A phenylalanine on a β-strand, with a leucine and a second phenylalanine nearby, marks the site considered here on a glutamine amidotransferase domain-containing protein from Flavobacteriales. Its partner is a helical minibinder of 66 residues. All structures and effects described come from computation, not from experiment.

Target: MIYILDCGSSKTKFIHQMVDEYMECKTIPFFDFKNTHLTDAIGVIISGAPILITEENMGPYLEAIEWIKEVSIPLLGICFGHQLIGLQFGSLANKMKEDRDFQEIEVFEESRLFSRLPRVIEMQEDHCEFITVPQHFKLLASSDCCFNEAMEHKDKPIFSVQFHPEVSGNYGNILMENFLKVCV

Starting binder: MTVTDADRRSPEYRRDFKAFLRREKEEAARRFGGDRERVMEYMNENILPLIVAFYGEFARKRAARR

The two are predicted to dock like this:
């Protein structure tokens, strides 16, 4: 089962629609994900949220995903999910500029996540906060608007992106397909 | 002075921030002779203090116009 953990994004339905074309998936509220789901999971996707990580009490979110340090289930974090994964592994965070536009993103590291994608892609942004790359992660992509656009754990199949592939057209579809191929 | 959420939404701030980040990445690239890994490590270690310095520069420029 591919689990999509919904953190409250208006875009979560588009994640579900993309994944459902390829594999059996289930969208559940983020805080409903339990150890019994982990035994059934072949991949997990964490959605965006209308939450500012520099203002919200992140304790409950961090506690709920402690399992990502201990297991090797493929994981993709999108926007808030990217930030949450980063925080769990020790990222620092701050506000930057508000970005609600398609942005040009440079991909400069090899990764299964960016297979069959060009070195420069356009993706939809919707955020005003950023995270540093934490220990045990490598930076995959950057833009002139956000330094950490995508990262990957060096030893585990954990990927995350600051942009929204679920609403970025064909490049977003390819990126999602690449993640699902890691799950099989 | 401090940078506000309204500032972060403004066209001037967005343009200035984009120019700032591009400039810092370009300078790091020149400093390390295009060694991409070293540039990325430098940027990751320094992005927070660099953004704080940018906040001060932007707030001072805004105040000078008033």
């Amino acid at each position: 089962m591919i689990y999509i953990l919904d953190c409250g994004s208006s875009k979560t339905k588009f994640i579900h629609q993309m994944v459902d074309e390829y594999m059996e998936c289930k969208t559940i509220p983020f805080f409903d994900f339990k150890n019994t789901h982990l035994t059934d999971a072949i991949g997990v996707i964490i959605s965006g949220a209308p939450i500012l990580i520099t203002e919200e009490n992140m304790g409950p979110y961090l506690e709920a995903i402690e399992w990502i340090k201990e297991v090797s289930i493929p994981l993709l974090g999108i926007c808030f999910g990217h930030q949450l994964i980063g925080l769990q592994f020790g990222s620092l965070a701050n506000k930057m500029k508000e970005d609600r536009d398609f942005q040009e993103i440079e991909v400069f590291e090899e990764s299964r996540l960016f297979s069959r994608l060009p070195r420069v892609i356009e993706m939809q942004e919707d955020h005003c906060e950023f995270i540093t790359v934490p220990q045990h992660f490598k930076l995959l992509a950057s833009s002139d608007c956000c330094f950490n656009e995508a990262m990957e754990h060096k030893d585990k199949p954990i990927f995350s992106v600051q942009f929204h592939p679920e609403v970025s057209g064909n490049y977003g579809n390819i990126l999602m397909e690449n993640f699902l191929k890691v799950c099989v | 002075m401090t940078v506000t959420d309204a500032d972060r939404r403004s066209p001037e701030y967005r343009r200035d921030f984009k120019a700032f980040l591009r400039r810092e990445k370009e300078e790091a690239a020149r400093r390390f002779g295009g060694d991409r890994e070293r540039v990325m490590e430098y940027m990751n270690e320094n992005i927070l203090p660099l953004i704080v310095a940018f906040y001060g520069e932007f707030a001072r420029k805004r105040a000078a116009r008033r």

The binder's third helix lies across the target's Phe130, Leu92 and Phe147. Its first two helices meet target residues Lys95 to Glu98, and the second also reaches Ser142 to Cys146. Each mutant is made from, and compared with, the template, meaning the best design so far.

For the mutations F17Y and G56A, predicted binding is improved relative to the starting design. Tyr17, in the second helix, rests on the target's Met96 and Lys97 just as phenylalanine did, and position 56 makes no lasting contact in either form. The binder's Lys25 trades its salt bridge to Asp144 for contact with Phe147. Alanine may steady the third helix better than glycine, but neither mutation can be credited alone. Both enter the template.

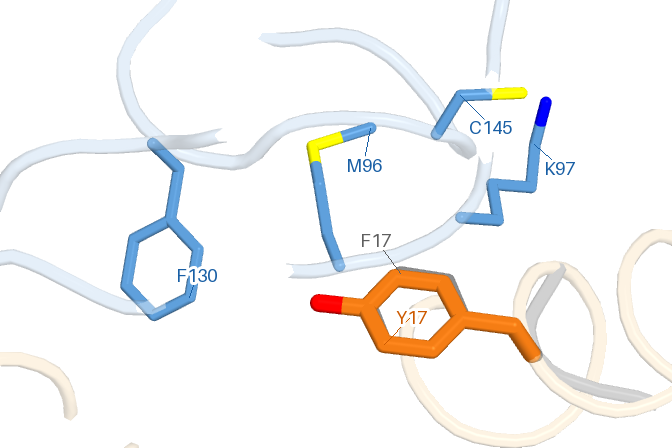
F17Y beside the target's Met96, Lys97, Phe130 and Cys145, with the old side chain gray, the new one orange and target residues blue. Dashes in these pictures mark polar contacts in a single prediction; the description keeps to bonds found in a majority of the models.

With Y17F and K25R in place, the binder is predicted to underperform the template. Position 17 keeps its partners. Arg25, in the second helix, retains lysine's hydrogen bonds to the target's Ser142 and the Ser143 backbone, leaves Phe147, and adds salt bridges to Glu106 and Asp144. The new ion pairs bring no net benefit, perhaps because surface charges are already well solvated. The template stands.

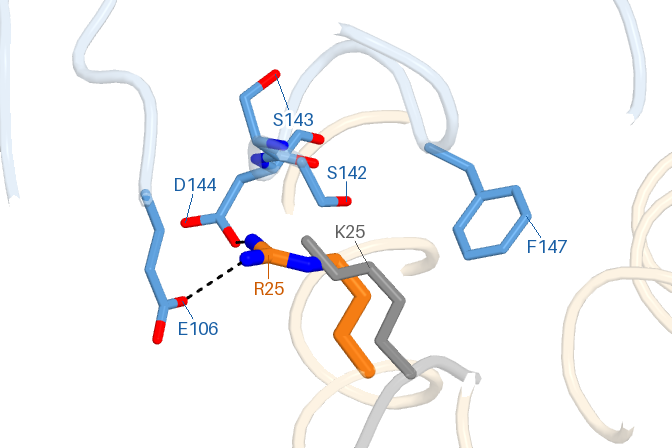
K25R with the target's Glu106, Ser142, Ser143, Asp144 and Phe147.

The I51V mutant is modelled as a stronger binder than the template. Valine, one methylene smaller, still sits against the target's Phe130, while the binder's Asn44 gains contact with Phe147. A shorter side chain may let the third helix settle more comfortably on these rings. Val51 is carried forward.

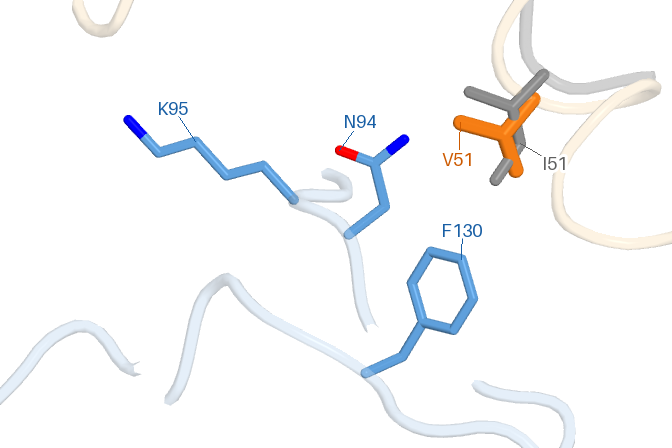
I51V near the target's Asn94, Lys95 and Phe130.

Owing to V52R, the complex is predicted to weaken greatly. Val52, in the third helix, only grazes the target's Asn94. Arginine finds no stable partner and the binder shifts its pose, which suggests that the long, charged side chain is poorly accommodated in this template. The mutation is set aside.

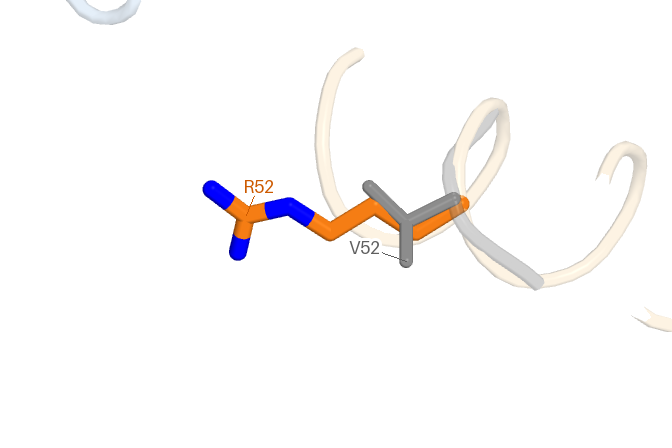
V52R with the old binder laid onto the new pose, and no target residue close enough to draw.

For K25R alone, the predicted outcome is a loss of affinity. Arginine keeps the hydrogen bond to the target's Ser143 backbone but gives up the one to Ser142, forming a salt bridge with Glu106 instead. In these surroundings the exchange appears to be a poor one, and the template keeps Lys25.

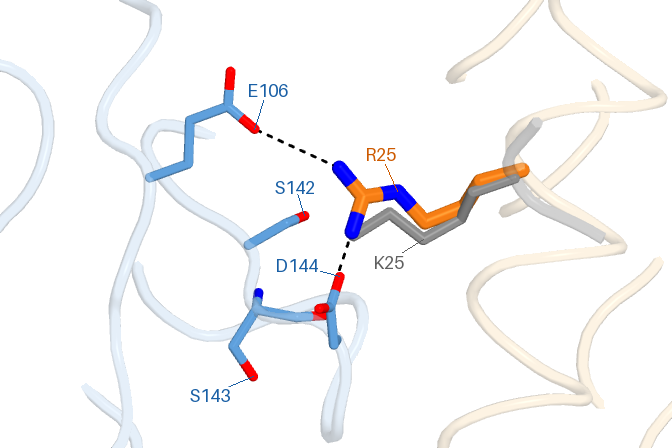
K25R among the target's Glu106, Ser142, Ser143 and Asp144.

The mutation L48V leaves computed binding essentially unchanged. Leu48, in the third helix, spans the target's Leu92 and Phe130, whereas valine reaches only Phe130. The contact with Leu92 thus seems to contribute little here. The template is not altered.

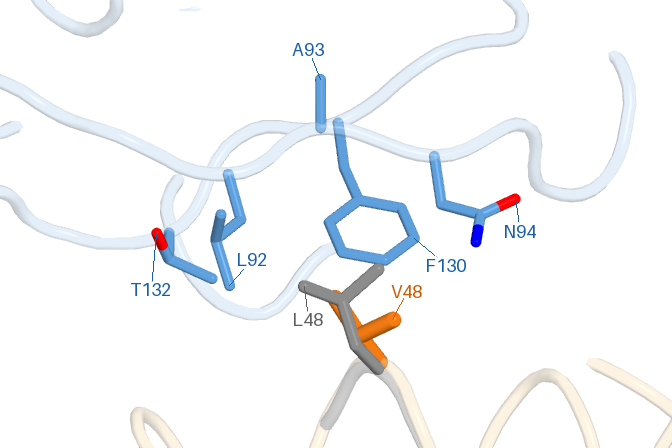
L48V facing the target's Leu92, Ala93, Asn94, Phe130 and Thr132.

With R8I, L48F and Y55D in place, the binder is expected to fall far short of the template. Ile8, in the first helix, touches the target's Lys97, but arginine's contact with Lys95 and the main-chain hydrogen bond to Glu98 are gone. Phe48 leaves Phe130 to lie on Leu92, Ala93 and Asn94. Asp55, in the third helix, lacks tyrosine's hydrogen bond to the Lys95 backbone. With three contact points disturbed, the blame cannot be apportioned, and none of the mutations is kept.

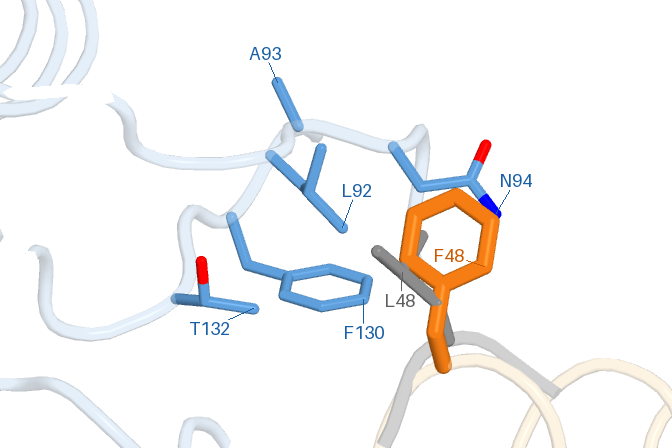
L48F with the target's Leu92, Ala93, Asn94, Phe130 and Thr132.

The mutant bearing Y17E, L21W and Y55N is a much weaker predicted binder than the template. Glu17 stays on the target's Met96 and Lys97 and adds a hydrogen bond to the Lys97 backbone, while Asn55 loses touch with the target. Leu21, in the second helix, had nestled against Asp144, Cys145 and Cys146, and tryptophan abandons all three for Phe130. The indole may be too large for that niche, and Glu17 brings charge against a methionine. The mutant is discarded.

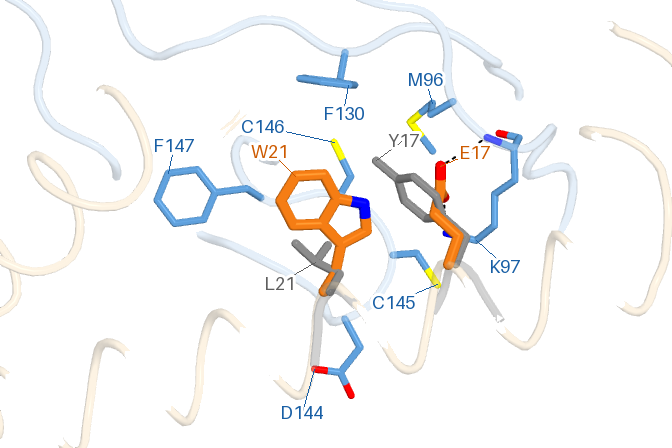
L21W and Y17E with the target's Met96, Lys97, Phe130, Asp144, Cys145, Cys146 and Phe147.

Owing to M40H, I47L and L48V together, the modelled complex strengthens. All three lie in the third helix. Where methionine touched only the target's Leu139, His40 also meets Phe108 and Phe147. Leu47 bridges Phe130 and Phe147, whereas isoleucine reached only the former, and Val48 now holds both Leu92 and Phe130. Since L48V alone made little difference, fuller coverage of the aromatic rings by positions 40 and 47 is a plausible source of the gain. All three join the template.

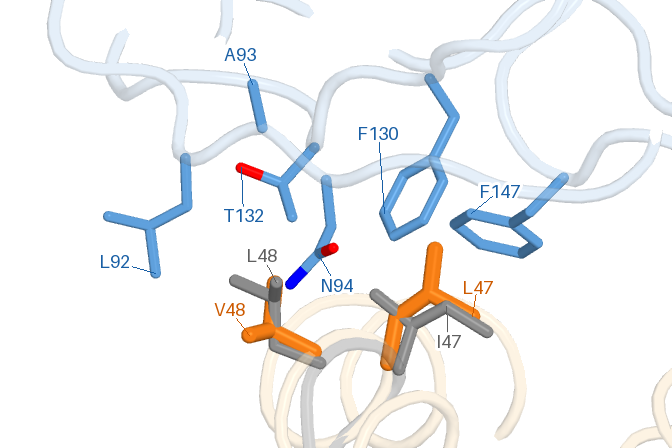
L48V and I47L against the target's Leu92, Ala93, Asn94, Phe130, Thr132 and Phe147.

For R9K, K25V and L47A, the prediction is a large loss of affinity. No reliable binding mode emerges, so only the old contacts can be read. Arg9 lay on the target's Glu98, Lys25 donated hydrogen bonds that a valine side chain cannot, and Leu47 covered two phenylalanines that alanine would probably struggle to span. The template stays as it is.

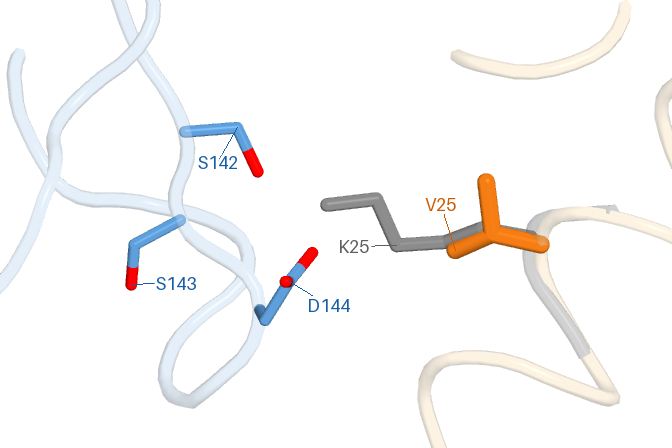
K25V laid onto the earlier design's pose, near the target's Ser142, Ser143 and Asp144.

Under the mutations V3A and K25R, predicted binding is greatly weakened. Position 3, in the binder's opening loop, has no persistent contact before or after. Arg25 keeps the bond to the target's Ser143 backbone and loses Ser142, while the binder's Tyr55 exchanges a hydrogen bond with Asn94 for one with the Met96 backbone. These modest changes do not explain so large a drop. Neither mutation is adopted.

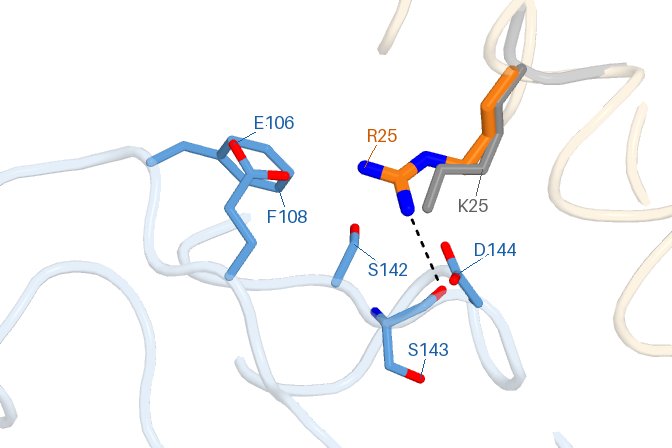
K25R with the target's Glu106, Phe108, Ser142, Ser143 and Asp144.

With K25R, V52R and Y55D in place, the binder is predicted to outperform the template. Arg25 again loses the target's Ser142, but now bonds to the backbones of both Ser143 and Cys146, an arrangement suited to a guanidinium group's several donors. Arg52 hydrogen-bonds to Asn94, taking over a partner of Tyr55, while Asp55 makes no lasting contact. Each mutation has appeared in a poorer mutant, so context evidently matters. Removing the tyrosine may make room for Arg52, although no mutant isolates this. All three are carried forward.

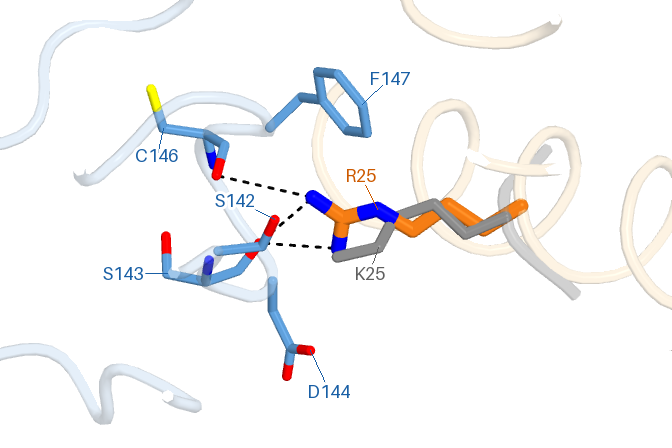
K25R beside the target's Ser142, Ser143, Asp144, Cys146 and Phe147.

The D55S mutant is about the same as the template in computed binding. Neither residue engages the target, and the result suggests that the negative charge at position 55 is dispensable. Asp55 remains.

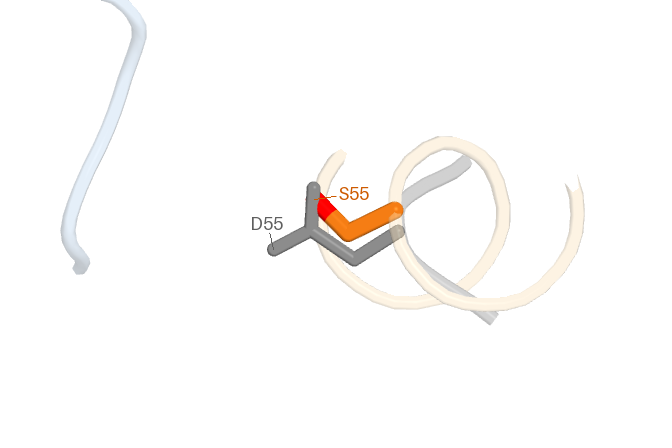
D55S, with no target residue close enough to draw.

Owing to R8N and Y17M, the complex is expected to weaken sharply. Asn8 preserves the main-chain bond to the target's Glu98 but loses arginine's packing on Lys95 and Met96. Met17 also leaves Met96, keeping only Lys97, and the binder's Asp5 loses its salt bridge with Lys95. The joint uncovering of Met96 is a likely cost. The template is retained.

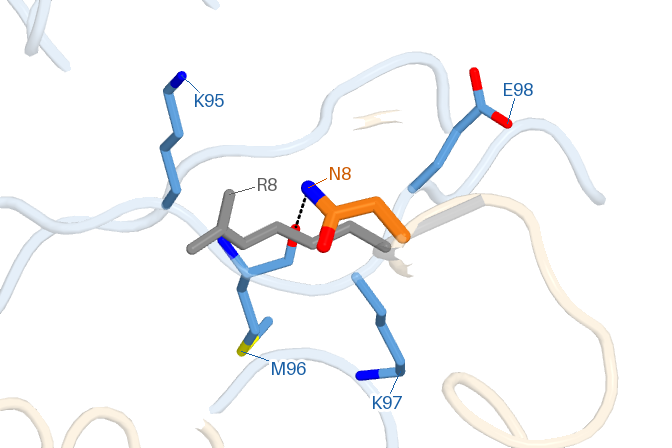
R8N along the target's Lys95, Met96, Lys97 and Glu98.

For R9I, R36A and L47I, the predicted outcome is a steep fall in affinity. The pose moves, with Ile9 touching the target's Lys97, Asp99 and Cys145 as well as Glu98, and the binder's Asp5 parting from Lys95. Ile47 still meets Phe130 and Phe147. Ala36, in the third helix, loses both arginine's packing on Phe108 and its hydrogen bond to that residue's backbone, which may release an anchor at the edge of the site. These mutations are dropped.

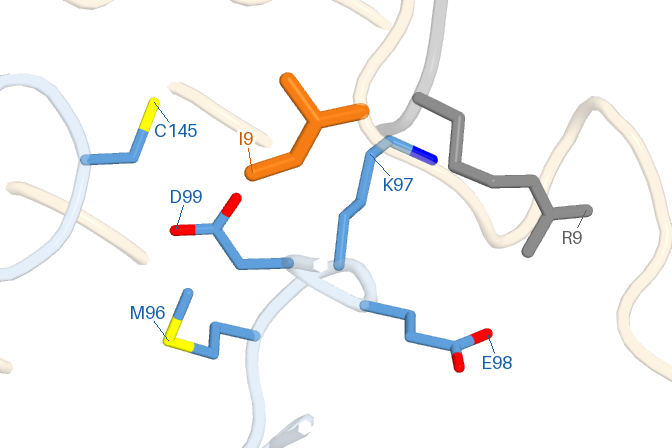
R9I with the old binder laid onto the new pose, near the target's Met96, Lys97, Glu98, Asp99 and Cys145.

With the mutations R8E, R14N and R22P, modelled binding is weakened relative to the template. Glu8 only brushes the target's Lys95, Lys97 and Glu98, so removing arginine's like-charge approach to Lys95 comes at the price of its packing and backbone bond. Asn14 stays on Lys97, as arginine did. Pro22 touches Asp144 but cannot keep the salt bridge, and proline probably strains the second helix. The template is unchanged.

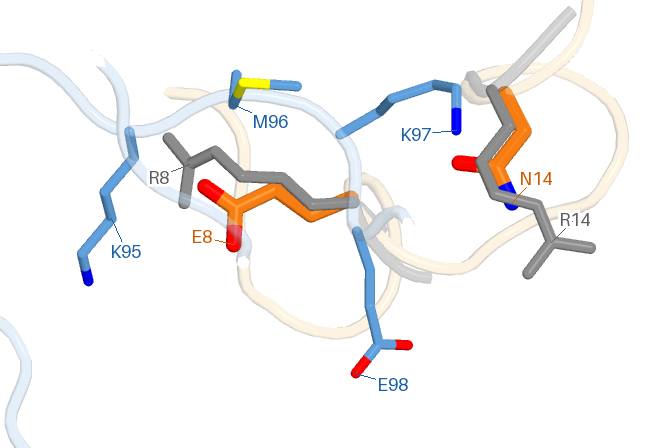
R8E and R14N with the target's Lys95, Met96, Lys97 and Glu98.

The best design overall is therefore the template completed by K25R, V52R and Y55D, which also carries F17Y, M40H, I47L, L48V, I51V and G56A. Its interface is modelled with confidence, and its predicted binding is far better than that of the starting design.

Final binder: MTVTDADRRSPEYRRDYKAFLRREREEAARRFGGDRERVHEYMNENLVPLVRAFDAEFARKRAARR

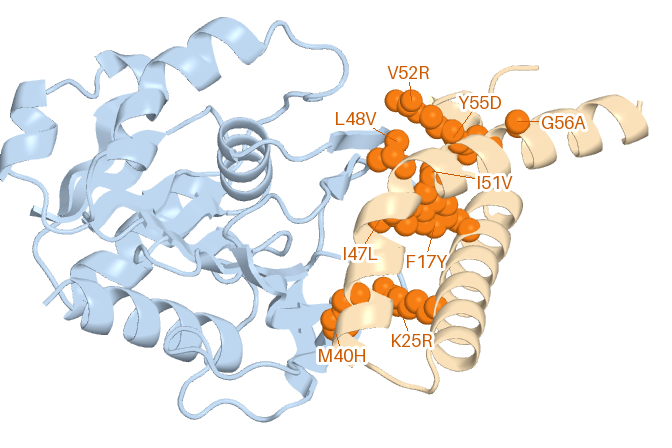
The whole final complex, with the target pale blue, the binder pale orange and side chains that differ from the start as orange spheres.

Against this target, the predictions favor modest aliphatic side chains over Phe130: leucine at binder position 47, which also reaches Phe147, valine at 51, and valine or leucine at 48. His40 extends this cover to the target's Phe108 and Leu139, with the binder's Arg36 and Asn44 bonding to target backbone alongside. At the loops, the favored binder has Arg8 and an aromatic residue at 17 over Met96, Leu21 against the two cysteines, Arg22 paired with Asp144, and a long hydrogen-bond donor at 25. Arginine at 25 and 52 is favored only in combination, with a small polar residue at 55, and each is unfavorable when tried singly.

The predictions argue against bulky rings at 21 or 48, proline in the second helix, and shortening the side chains at 8, 25, 36 or 47, although these warnings rest on mutants with several changes. New salt bridges alone are no guarantee of a gain, and the better-ranked designs tend to rely on close packing and hydrogen bonds to the target's backbone.